The surface covered by the binder is a patch on an expansin-like CBD domain-containing protein from Actinomycetes. Strand segments and the loops beside them build it, and its character is mixed. Leucine, isoleucine, proline and alanine offer greasy ground, glycines leave backbone exposed, and threonines, acidic residues and arginines add polarity and charge of both signs.

The binder is an antibody Fv, with a heavy chain (HC) and a light chain (LC). Structures and outcomes alike were computed, not measured: every statement about binding is a forecast drawn from a modelled interface.

Target: MRYTMNGIPGLNRLTVISNSRWPVKQVSIKGTNTGWLPMLRDVGMTFTTAALLEGQALSIKVVDTHDRTVTSNDVFPANWSFGQTATAPGF

Starting design: VH: QVQLVQSGAEVKKPGSSVKVSCKASGGSFSNDMISWVRQAPGQGLEWMGGIVPTLGLANYAQKFQGRVTITADESTSTAYMELSSLRSEDTAVYYCARTPTQYGGWYFDVWGQGTTVTVSS VL: QSVLTQPPSVSEAPRQRVTISCSGSSSNIGFFAVNWYQQLPGKAPKLLIYYNNKRPSGVSDRFSGSKSGTSASLAISGLQSEDEADYYCAALDLRLLGIVFGGGTQLTVL

Predicted structure:
Amino acid sequence: MRYTMNGIPGLNRLTVISNSRWPVKQVSIKGTNTGWLPMLRDVGMTFTTAALLEGQALSIKVVDTHDRTVTSNDVFPANWSFGQTATAPGF
Amino acid sequence: QVQLVQSGAEVKKPGSSVKVSCKASGGSFSNDMISWVRQAPGQGLEWMGGIVPTLGLANYAQKFQGRVTITADESTSTAYMELSSLRSEDTAVYYCARTPTQYGGWYFDVWGQGTTVTVSS
Amino acid sequence: QSVLTQPPSVSEAPRQRVTISCSGSSSNIGFFAVNWYQQLPGKAPKLLIYYNNKRPSGVSDRFSGSKSGTSASLAISGLQSEDEADYYCAALDLRLLGIVFGGGTQLTVL
Repeated sequence: MRYTMNGIPGLNRLTVISNSRWPVKQVSIKGTNTGWLPMLRDVGMTFTTAALLEGQALSIKVVDTHDRTVTSNDVFPANWSFGQTATAPGF
Repeated sequence: QVQLVQSGAEVKKPGSSVKVSCKASGGSFSNDMISWVRQAPGQGLEWMGGIVPTLGLANYAQKFQGRVTITADESTSTAYMELSSLRSEDTAVYYCARTPTQYGGWYFDVWGQGTTVTVSS
Repeated sequence: QSVLTQPPSVSEAPRQRVTISCSGSSSNIGFFAVNWYQQLPGKAPKLLIYYNNKRPSGVSDRFSGSKSGTSASLAISGLQSEDEADYYCAALDLRLLGIVFGGGTQLTVL
């Protein structure tokens, strides 16, 4: 899994490059100060949320159209910045 | 209840800069964003940028990138907007406004009274 | 030209109902919630509707908002002379990475 975080504080745009055979159905994100937040698909593999996530380690959950799930815990460290790419084990 | 109180009206010459202050009273900034919105005479509202004071992170509308600097002093609960290289088109009322962004809303629930900036030769 | 399109003016008789339209795109209204602001003459804007259809405390239930696709609407029922103001829609824009406003609509109560 490869994730790139773009946007501004309070508006996050996550690009997801998945290794699943099947399309991505759902993406969720969690900061250390939040619960799991569903992300809205913009176009293609870009997903957004209007939550303040700066200063928090971030975990990402990806569900494919065959209901297989990959959870990438703390894949972004608390000192992450916009433009950063992070990687984690795939499906 | 939080109120935003802005600095007084200013008259400036072209090419100078202006710095407007916005003080929160009755509370603190917390994790909110303080935005700056301007309104030229007889015109609509225009978002200039904002800052998250607890993080010191500012963002700017592309139109104002390079001319505007938004800062905050968390210890005094005061945000600042400085606009440089002033032109007559910058004559406007400048508002600060609070955006409660912590849980995903981008609406301005509290507005300052406005600061009139007049740029004239 | 404003990113969100509003009619420049609308008018209606007292006690009647008026709607103010706001047209955007998939990068703003089609994706994010719409907010509405009332600006009385010589005053700062005031939050009227947030998150498409929610009213802050102290805002009359005569004001309601809705959103469909890339368009939004503010409805005002039981029009009163105190409703004469400029009304602005606003939304976050994903491409511009900031807030965009409509051009404003001047409401006249005849």

Residues are numbered straight along each chain, not by an antibody scheme. The target patch includes N6 to L11, R13, P38, L40 to D42, T48 to L52 and E54. The starting design could not be placed on it with confidence, so its contacts cannot be assigned. It was the first working design; each trial below altered the working design of the moment, which changed only when a trial ranked better.

## Trial 1: LC L94M and LC L97F

Both edits sat in CDR-L3, the third binding loop of the light chain. L94M exchanged one flexible greasy side chain for another, while L97F put an aromatic ring in place of leucine. What the two leucines touched was unknown, because the working design had no reliable placement.

The pair ranked worse, and the working design stayed as it was. The variant could not be placed reliably either, so the contacts offer no explanation.

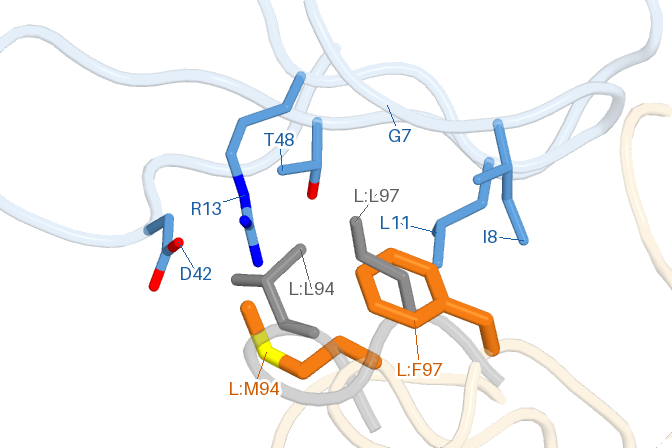
LC L94M and L97F near target residues G7, I8, L11, R13, D42 and T48, with the old side chains in gray, the new ones in orange and the target's residues in blue. Only one of the repeated predictions is pictured each time, with dashes for its possible hydrogen bonds; the text goes by what most predictions agree on, which may be fewer bonds.

## Trial 2: HC Y103L and LC F31Y

HC Y103L, in CDR-H3, removed an aromatic ring and its hydroxyl. LC F31Y, in CDR-L1, kept the ring and added a hydroxyl. Again, no contacts could be given for the old residues.

Predicted binding was weaker than for the working design, which was kept. With no dependable placement before or after, the loss cannot be traced to either residue.

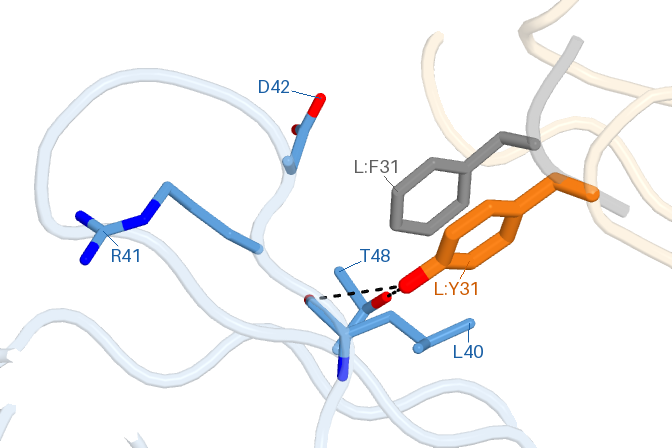
LC F31Y beside target residues L40, R41, D42 and T48.

## Trial 3: HC G105L and LC L94K

HC G105L gave a bare glycine in CDR-H3 a bulky greasy side chain. LC L94K replaced a greasy side chain in CDR-L3 with a long, positively charged one. The old residues' contacts were still unresolved.

This variant also ranked worse, leaving the working design unchanged. Its position on the target remained uncertain, so neither the added bulk nor the added charge can be singled out.

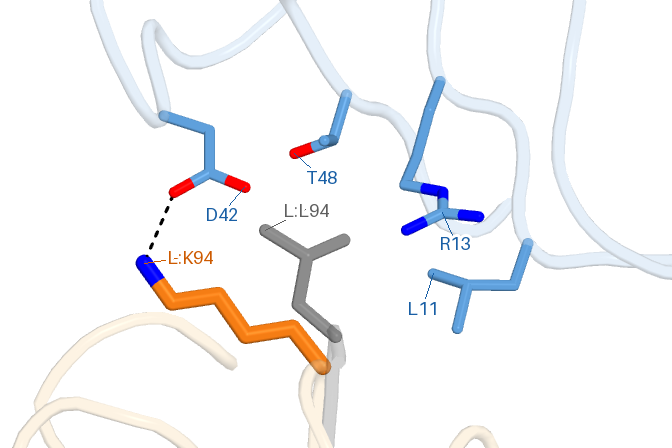
LC L94K beside target residues L11, R13, D42 and T48.

## Trial 4: HC G104V and LC F31I

HC G104V added a small greasy side chain in CDR-H3. LC F31I replaced an aromatic ring in CDR-L1 with a more compact greasy side chain. Neither old residue had contacts that could be trusted.

Here predicted binding was stronger, and both edits were carried forward. LC I31 now lay against the target's L40 and D42, while HC V104 made only marginal contact with L37, T49 and A50. A likely reason is that isoleucine offers L40 a compact greasy partner, though the trial does not separate the two edits.

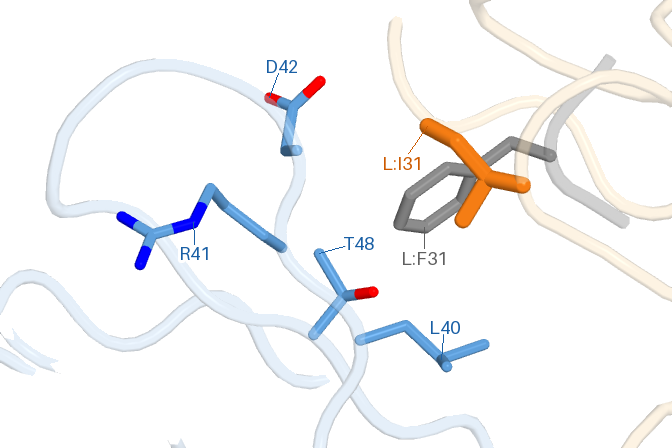
LC F31I beside target residues L40, R41, D42 and T48.

## Trial 5: HC D32Y and HC P100S

HC D32Y replaced an acidic residue in CDR-H1 with a large aromatic one. HC P100S replaced proline in CDR-H3 with small, polar serine. In the working design, neither old residue had a lasting contact with the target.

The variant ranked far better and became the working design. Yet HC Y32 and HC S100 did not make steady contact either. The differences lay elsewhere: HC Y103 came to rest on the target's L37 and P38, and its backbone hydrogen-bonded with that of A50. In exchange, HC G105 lost its own backbone bond with A50, and HC W106 lost its contact with I8. The contacts show a rearranged CDR-H3 but do not explain why these edits would produce it.

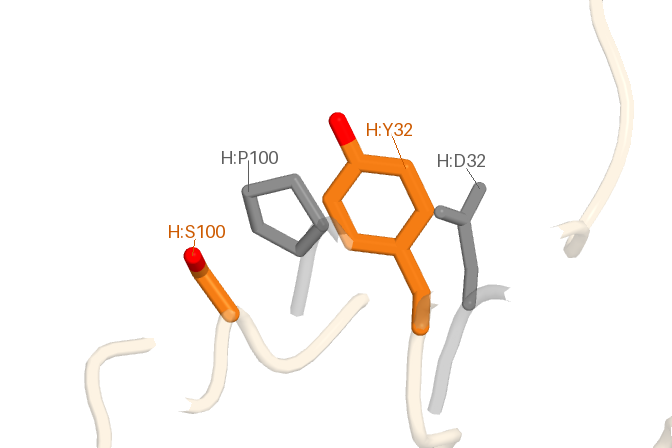
HC D32Y and P100S, with no target residue close enough to be drawn.

## Trial 6: LC F32Y and LC L94G

LC F32Y added a hydroxyl to an aromatic ring in CDR-L1 that rested on the target's L11, L40 and T48. LC L94G removed a whole side chain from CDR-L3, one that had covered L11, R13, D42 and T48.

Predicted binding was much weaker, so the working design was retained. The variant no longer had a trustworthy placement. Losing the greasy surface of LC L94 probably contributed, since glycine has no side chain to replace it, but the share due to LC F32Y is unknown.

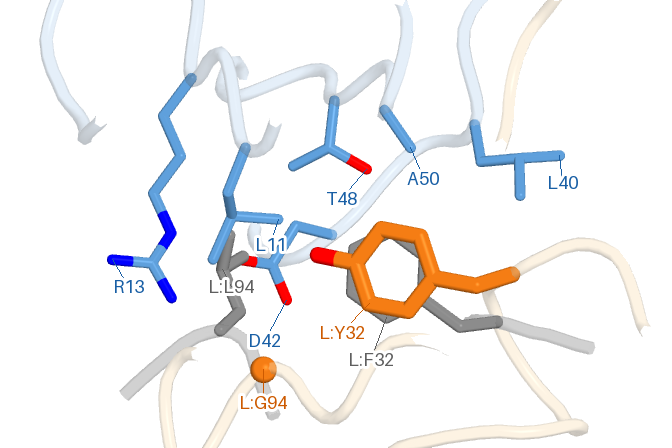
LC L94G and F32Y beside target residues L11, R13, L40, D42, T48 and A50.

## Trial 7: LC D93S and LC L94F

Both edits fell in CDR-L3. LC D93S removed a negative charge from a residue that only grazed the target's L11. LC L94F put a ring where leucine had lain against L11, R13, D42 and T48.

The result ranked worse, and the working design did not change. LC S93 still grazed L11, and LC F94 met the same four residues as leucine had. The contact pattern therefore gives no reason for the drop.

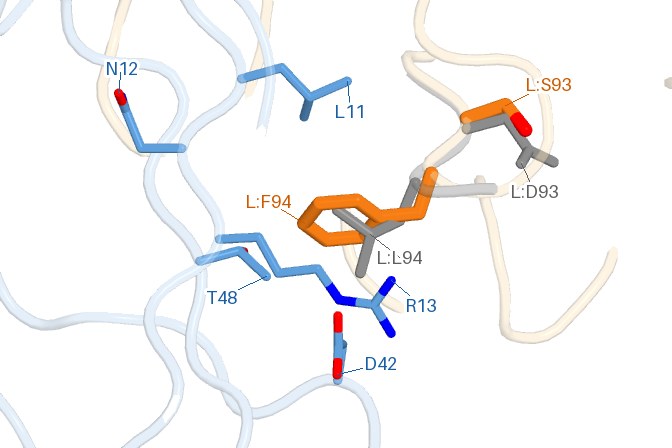
LC L94F and D93S beside target residues L11, N12, R13, D42 and T48.

## Trial 8: HC L57Y and LC I31R

HC L57Y, in CDR-H2, put a larger aromatic side chain where leucine rested on the target's P9. LC I31R, in CDR-L1, replaced the isoleucine lying against L40 and D42 with a long, positively charged side chain.

Despite what followed at the interface, predicted binding was weaker, and the working design was kept. HC Y57 still met P9. LC R31 stayed on L40 and D42, formed a salt bridge with D42, and hydrogen-bonded to T48 and to the backbone of L40 and R41. Meanwhile, LC F32 lost L40 and LC L97 lost L11. The new polar bonds may not have repaid those lost greasy contacts.

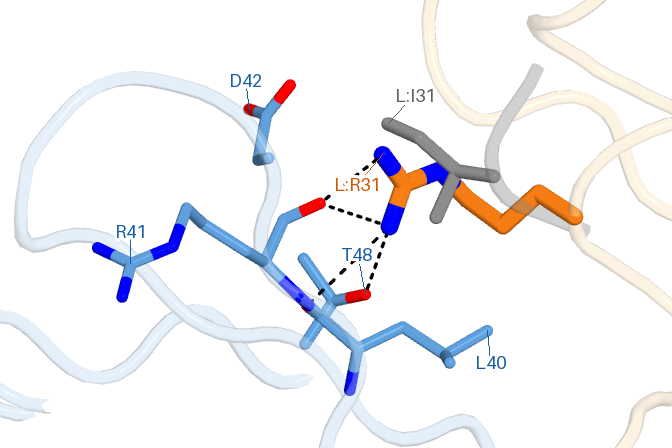
LC I31R beside target residues L40, R41, D42 and T48.

## Trial 9: HC Y103W and LC L97I

HC Y103W enlarged an aromatic side chain in CDR-H3 that lay on the target's L37 and P38, in a residue whose backbone bonded with A50. LC L97I reshaped a greasy side chain in CDR-L3 that touched I8 and L11.

The variant ranked about level with the working design, which therefore stayed in place. HC W103 kept its old contacts and added L40; LC I97 still met I8 and L11. LC L94, however, lost T48. Both edits preserved the greasy character of their positions, which may be why so little changed.

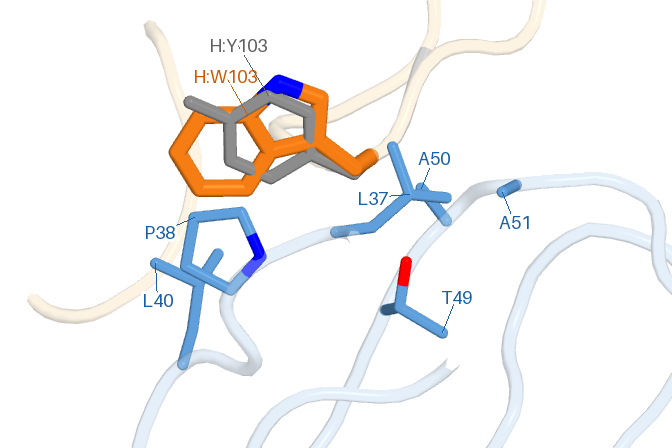
HC Y103W beside target residues L37, P38, L40, T49, A50 and A51.

## Trial 10: LC I31Y and LC L94A

LC I31Y exchanged the isoleucine against the target's L40 and D42 for a larger aromatic residue with a hydroxyl. LC L94A cut back the leucine that covered L11, R13, D42 and T48.

This pair ranked far worse and was not carried forward. LC Y31 gained contact with R41 and hydrogen bonds to D42 and to the backbone of R41 and D42. LC A94 retained only faint contact with its four neighbors, and LC F32 lost L40. Alanine is probably too small to cover the ground leucine did, a loss the new hydrogen bonds did not offset.

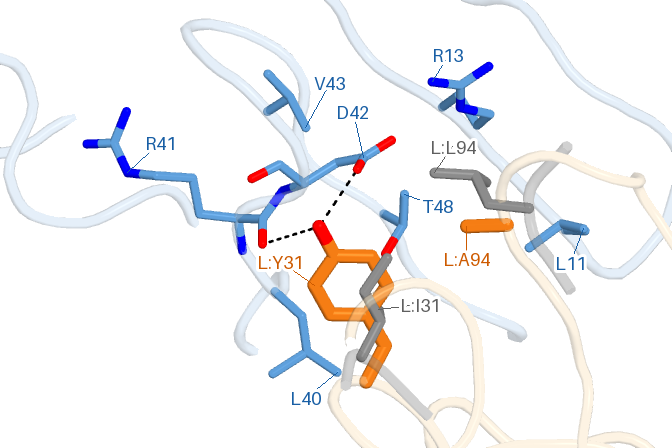
LC I31Y and L94A beside target residues L11, R13, L40, R41, D42, V43 and T48.

## Trial 11: HC L57I and HC Q102G

HC L57I changed the shape, but not the greasy nature, of a CDR-H2 side chain resting on the target's P9. HC Q102G removed a polar side chain from CDR-H3 that had only slight contact with A50 and A51.

Predicted binding was essentially unchanged, and the working design remained. HC I57 still met P9, and the backbone of HC G102 now hydrogen-bonded with that of A51, while LC L94 lost T48. The near tie suggests that the glutamine side chain contributed little, though offsetting effects cannot be excluded.

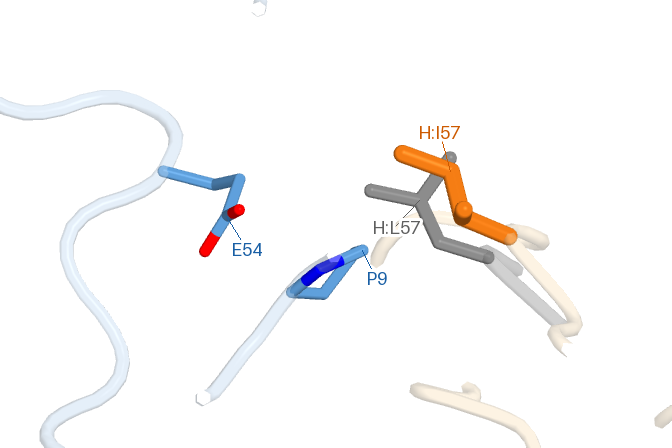
HC L57I beside target residues P9 and E54.

## Trial 12: HC N59R and LC L97R

HC N59R replaced a polar, uncharged CDR-H2 residue that lay against the target's I8. LC L97R replaced a CDR-L3 leucine that touched I8 and L11. Both newcomers were long and positively charged.

The variant ranked far worse, so the working design stood. It had no dependable placement, and its contacts cannot be read. Charge is probably a poor match for greasy I8 and L11, but the two arginines were never tried apart.

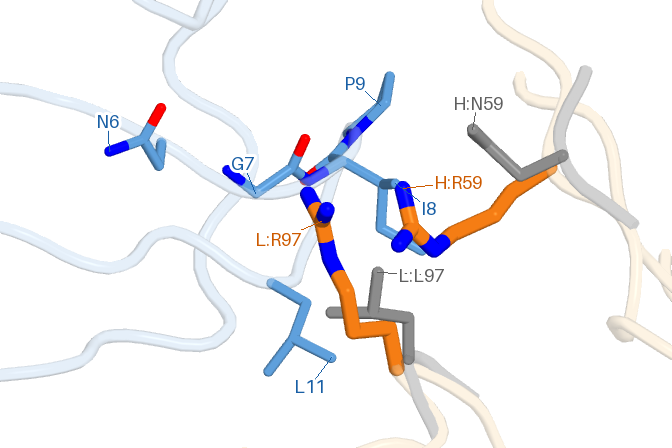
HC N59R and LC L97R, laid onto the earlier design's pose, beside target residues N6, G7, I8, P9 and L11.

## Trial 13: HC Q102M and HC W106T

Both edits were in CDR-H3. HC Q102M replaced a polar side chain, in slight contact with the target's A50 and A51, with a greasy one. HC W106T replaced a large aromatic residue that covered G10 and hydrogen-bonded to its backbone with a small polar one.

Predicted binding fell sharply, and neither edit was kept. The variant could not be placed with confidence. Threonine is much smaller than tryptophan and probably could not cover G10 as well, though HC Q102M may also have done harm.

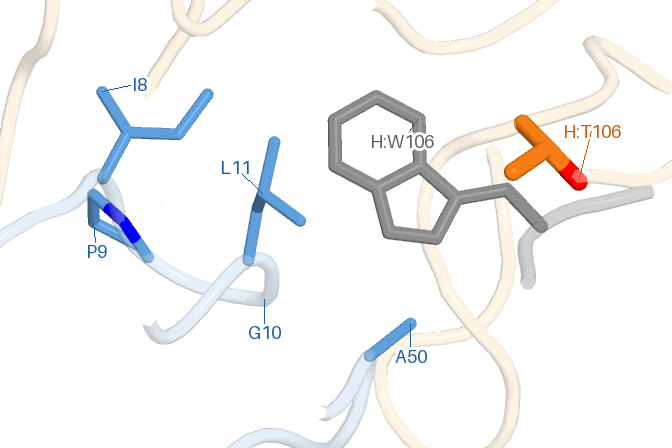
HC W106T beside target residues I8, P9, G10, L11 and A50.

## Trial 14: HC G105V and LC L92R

HC G105V added a branched side chain to a CDR-H3 glycine that had slight contact with the target's A50. LC L92R put a long, charged side chain in place of a CDR-L3 leucine resting on L11.

The pair ranked far worse, and the working design was unchanged. The binder sat differently on the target: LC R92 now lay on G10 and hydrogen-bonded to the backbone of G10 and A50, while HC V105 had no steady contact. The greasy contact between LC L92 and L11 was gone, a plausible part of the loss.

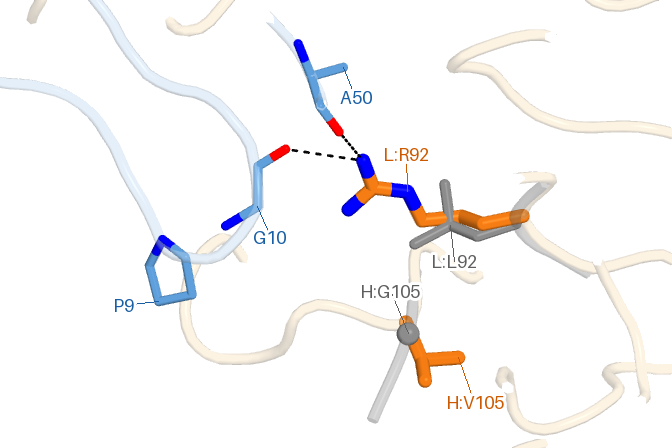
HC G105V and LC L92R beside target residues P9, G10 and A50, with the old binder laid onto the new pose.

## Trial 15: LC F32T and LC L92G

LC F32T replaced the CDR-L1 ring that rested on the target's L11, L40 and T48 with a small polar side chain. LC L92G removed the CDR-L3 side chain that lay on L11.

Predicted binding was far weaker, and the working design was kept. No reliable placement remained. Both edits stripped away greasy surface that had faced L11, which probably explains much of the drop without dividing it between them.

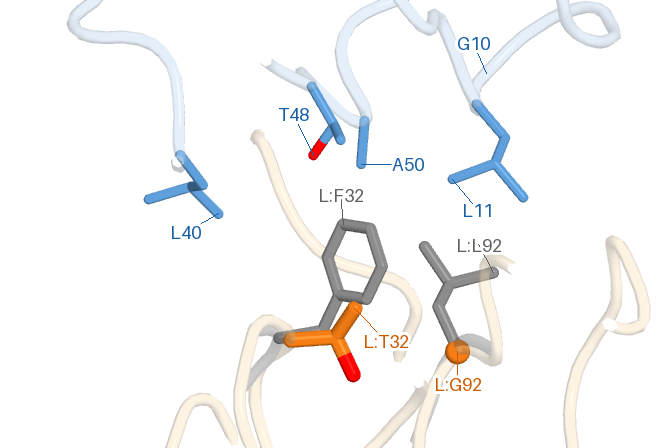
LC F32T and L92G, laid onto the earlier design's pose, beside target residues G10, L11, L40, T48 and A50.

## Trial 16: HC V52I and LC L97Y

HC V52I slightly enlarged a greasy CDR-H2 side chain that touched the target's L52. LC L97Y replaced the CDR-L3 leucine on I8 and L11 with a larger aromatic residue bearing a hydroxyl.

The variant ranked better, and both edits entered the working design. HC I52 reached P9 as well as L52, and LC Y97 added G7 to I8 and L11. HC N59 also gained a hydrogen bond to the backbone of P9. The larger side chains probably helped by covering more of the target, but their effects were not separated.

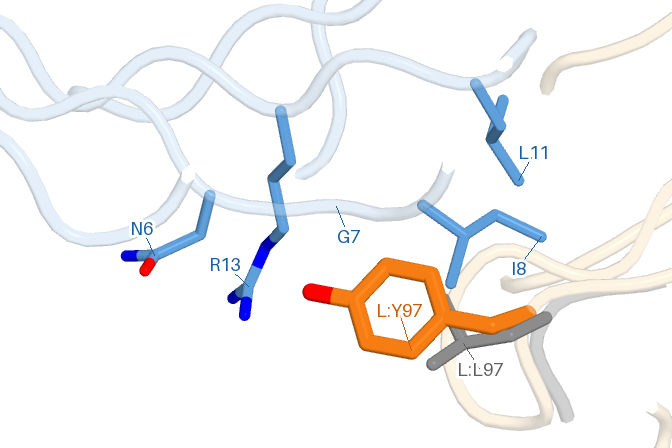
LC L97Y beside target residues N6, G7, I8, L11 and R13.

## The best design

The design from trial 16 was the best overall, and it ranked far better than the start. It carries HC D32Y, V52I, P100S and G104V, with LC F31I and L97Y, and its modelled placement is confident.

Final design: VH: QVQLVQSGAEVKKPGSSVKVSCKASGGSFSNYMISWVRQAPGQGLEWMGGIIPTLGLANYAQKFQGRVTITADESTSTAYMELSSLRSEDTAVYYCARTSTQYVGWYFDVWGQGTTVTVSS VL: QSVLTQPPSVSEAPRQRVTISCSGSSSNIGIFAVNWYQQLPGKAPKLLIYYNNKRPSGVSDRFSGSKSGTSASLAISGLQSEDEADYYCAALDLRLYGIVFGGGTQLTVL

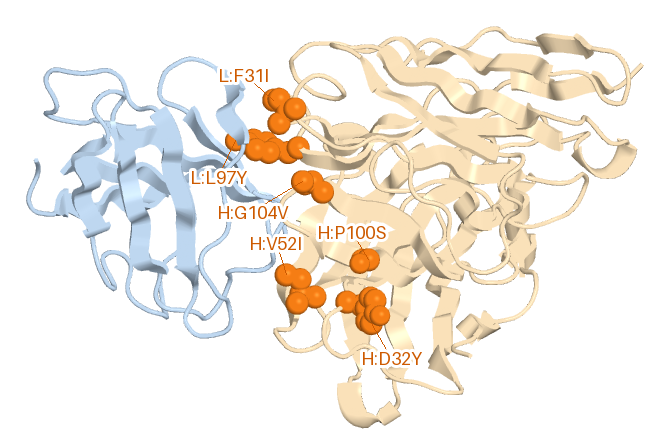
The whole final complex, with the target in pale blue, the binder in pale orange and the side chains that differ from the start as orange spheres.

## What this target wants from a binder

The predictions favor a greasy light-chain surface over the target's L11 and L40. LC F32, L92 and L94 supply it, and every replacement tried at these positions ranked worse, though always alongside another edit. LC 31 favors compact, greasy isoleucine: arginine and tyrosine gained polar bonds there, yet their variants lost ground. LC 97 favors tyrosine over I8 and L11; isoleucine was about neutral, and arginine came with a large loss. Phenylalanine there ranked worse only in the unplaced starting design, so it remains an open question.

On the heavy chain, the predictions favor greasy residues at HC 52 and 57, facing P9 and L52, and an uncharged polar asparagine at HC 59. HC 103 suits a large aromatic residue, with tyrosine and tryptophan nearly level, and HC W106 appears valuable over G10. HC G105 is best left as glycine, since both bulkier replacements ranked worse. HC Y32 and S100 came with a large gain that their contacts do not explain.

The main things to avoid are charge against I8 and L11, shrinking the side chains that cover the greasy ground, and trading that cover for extra hydrogen bonds. Because edits were always paired, each of these lessons is a lead to test one residue at a time.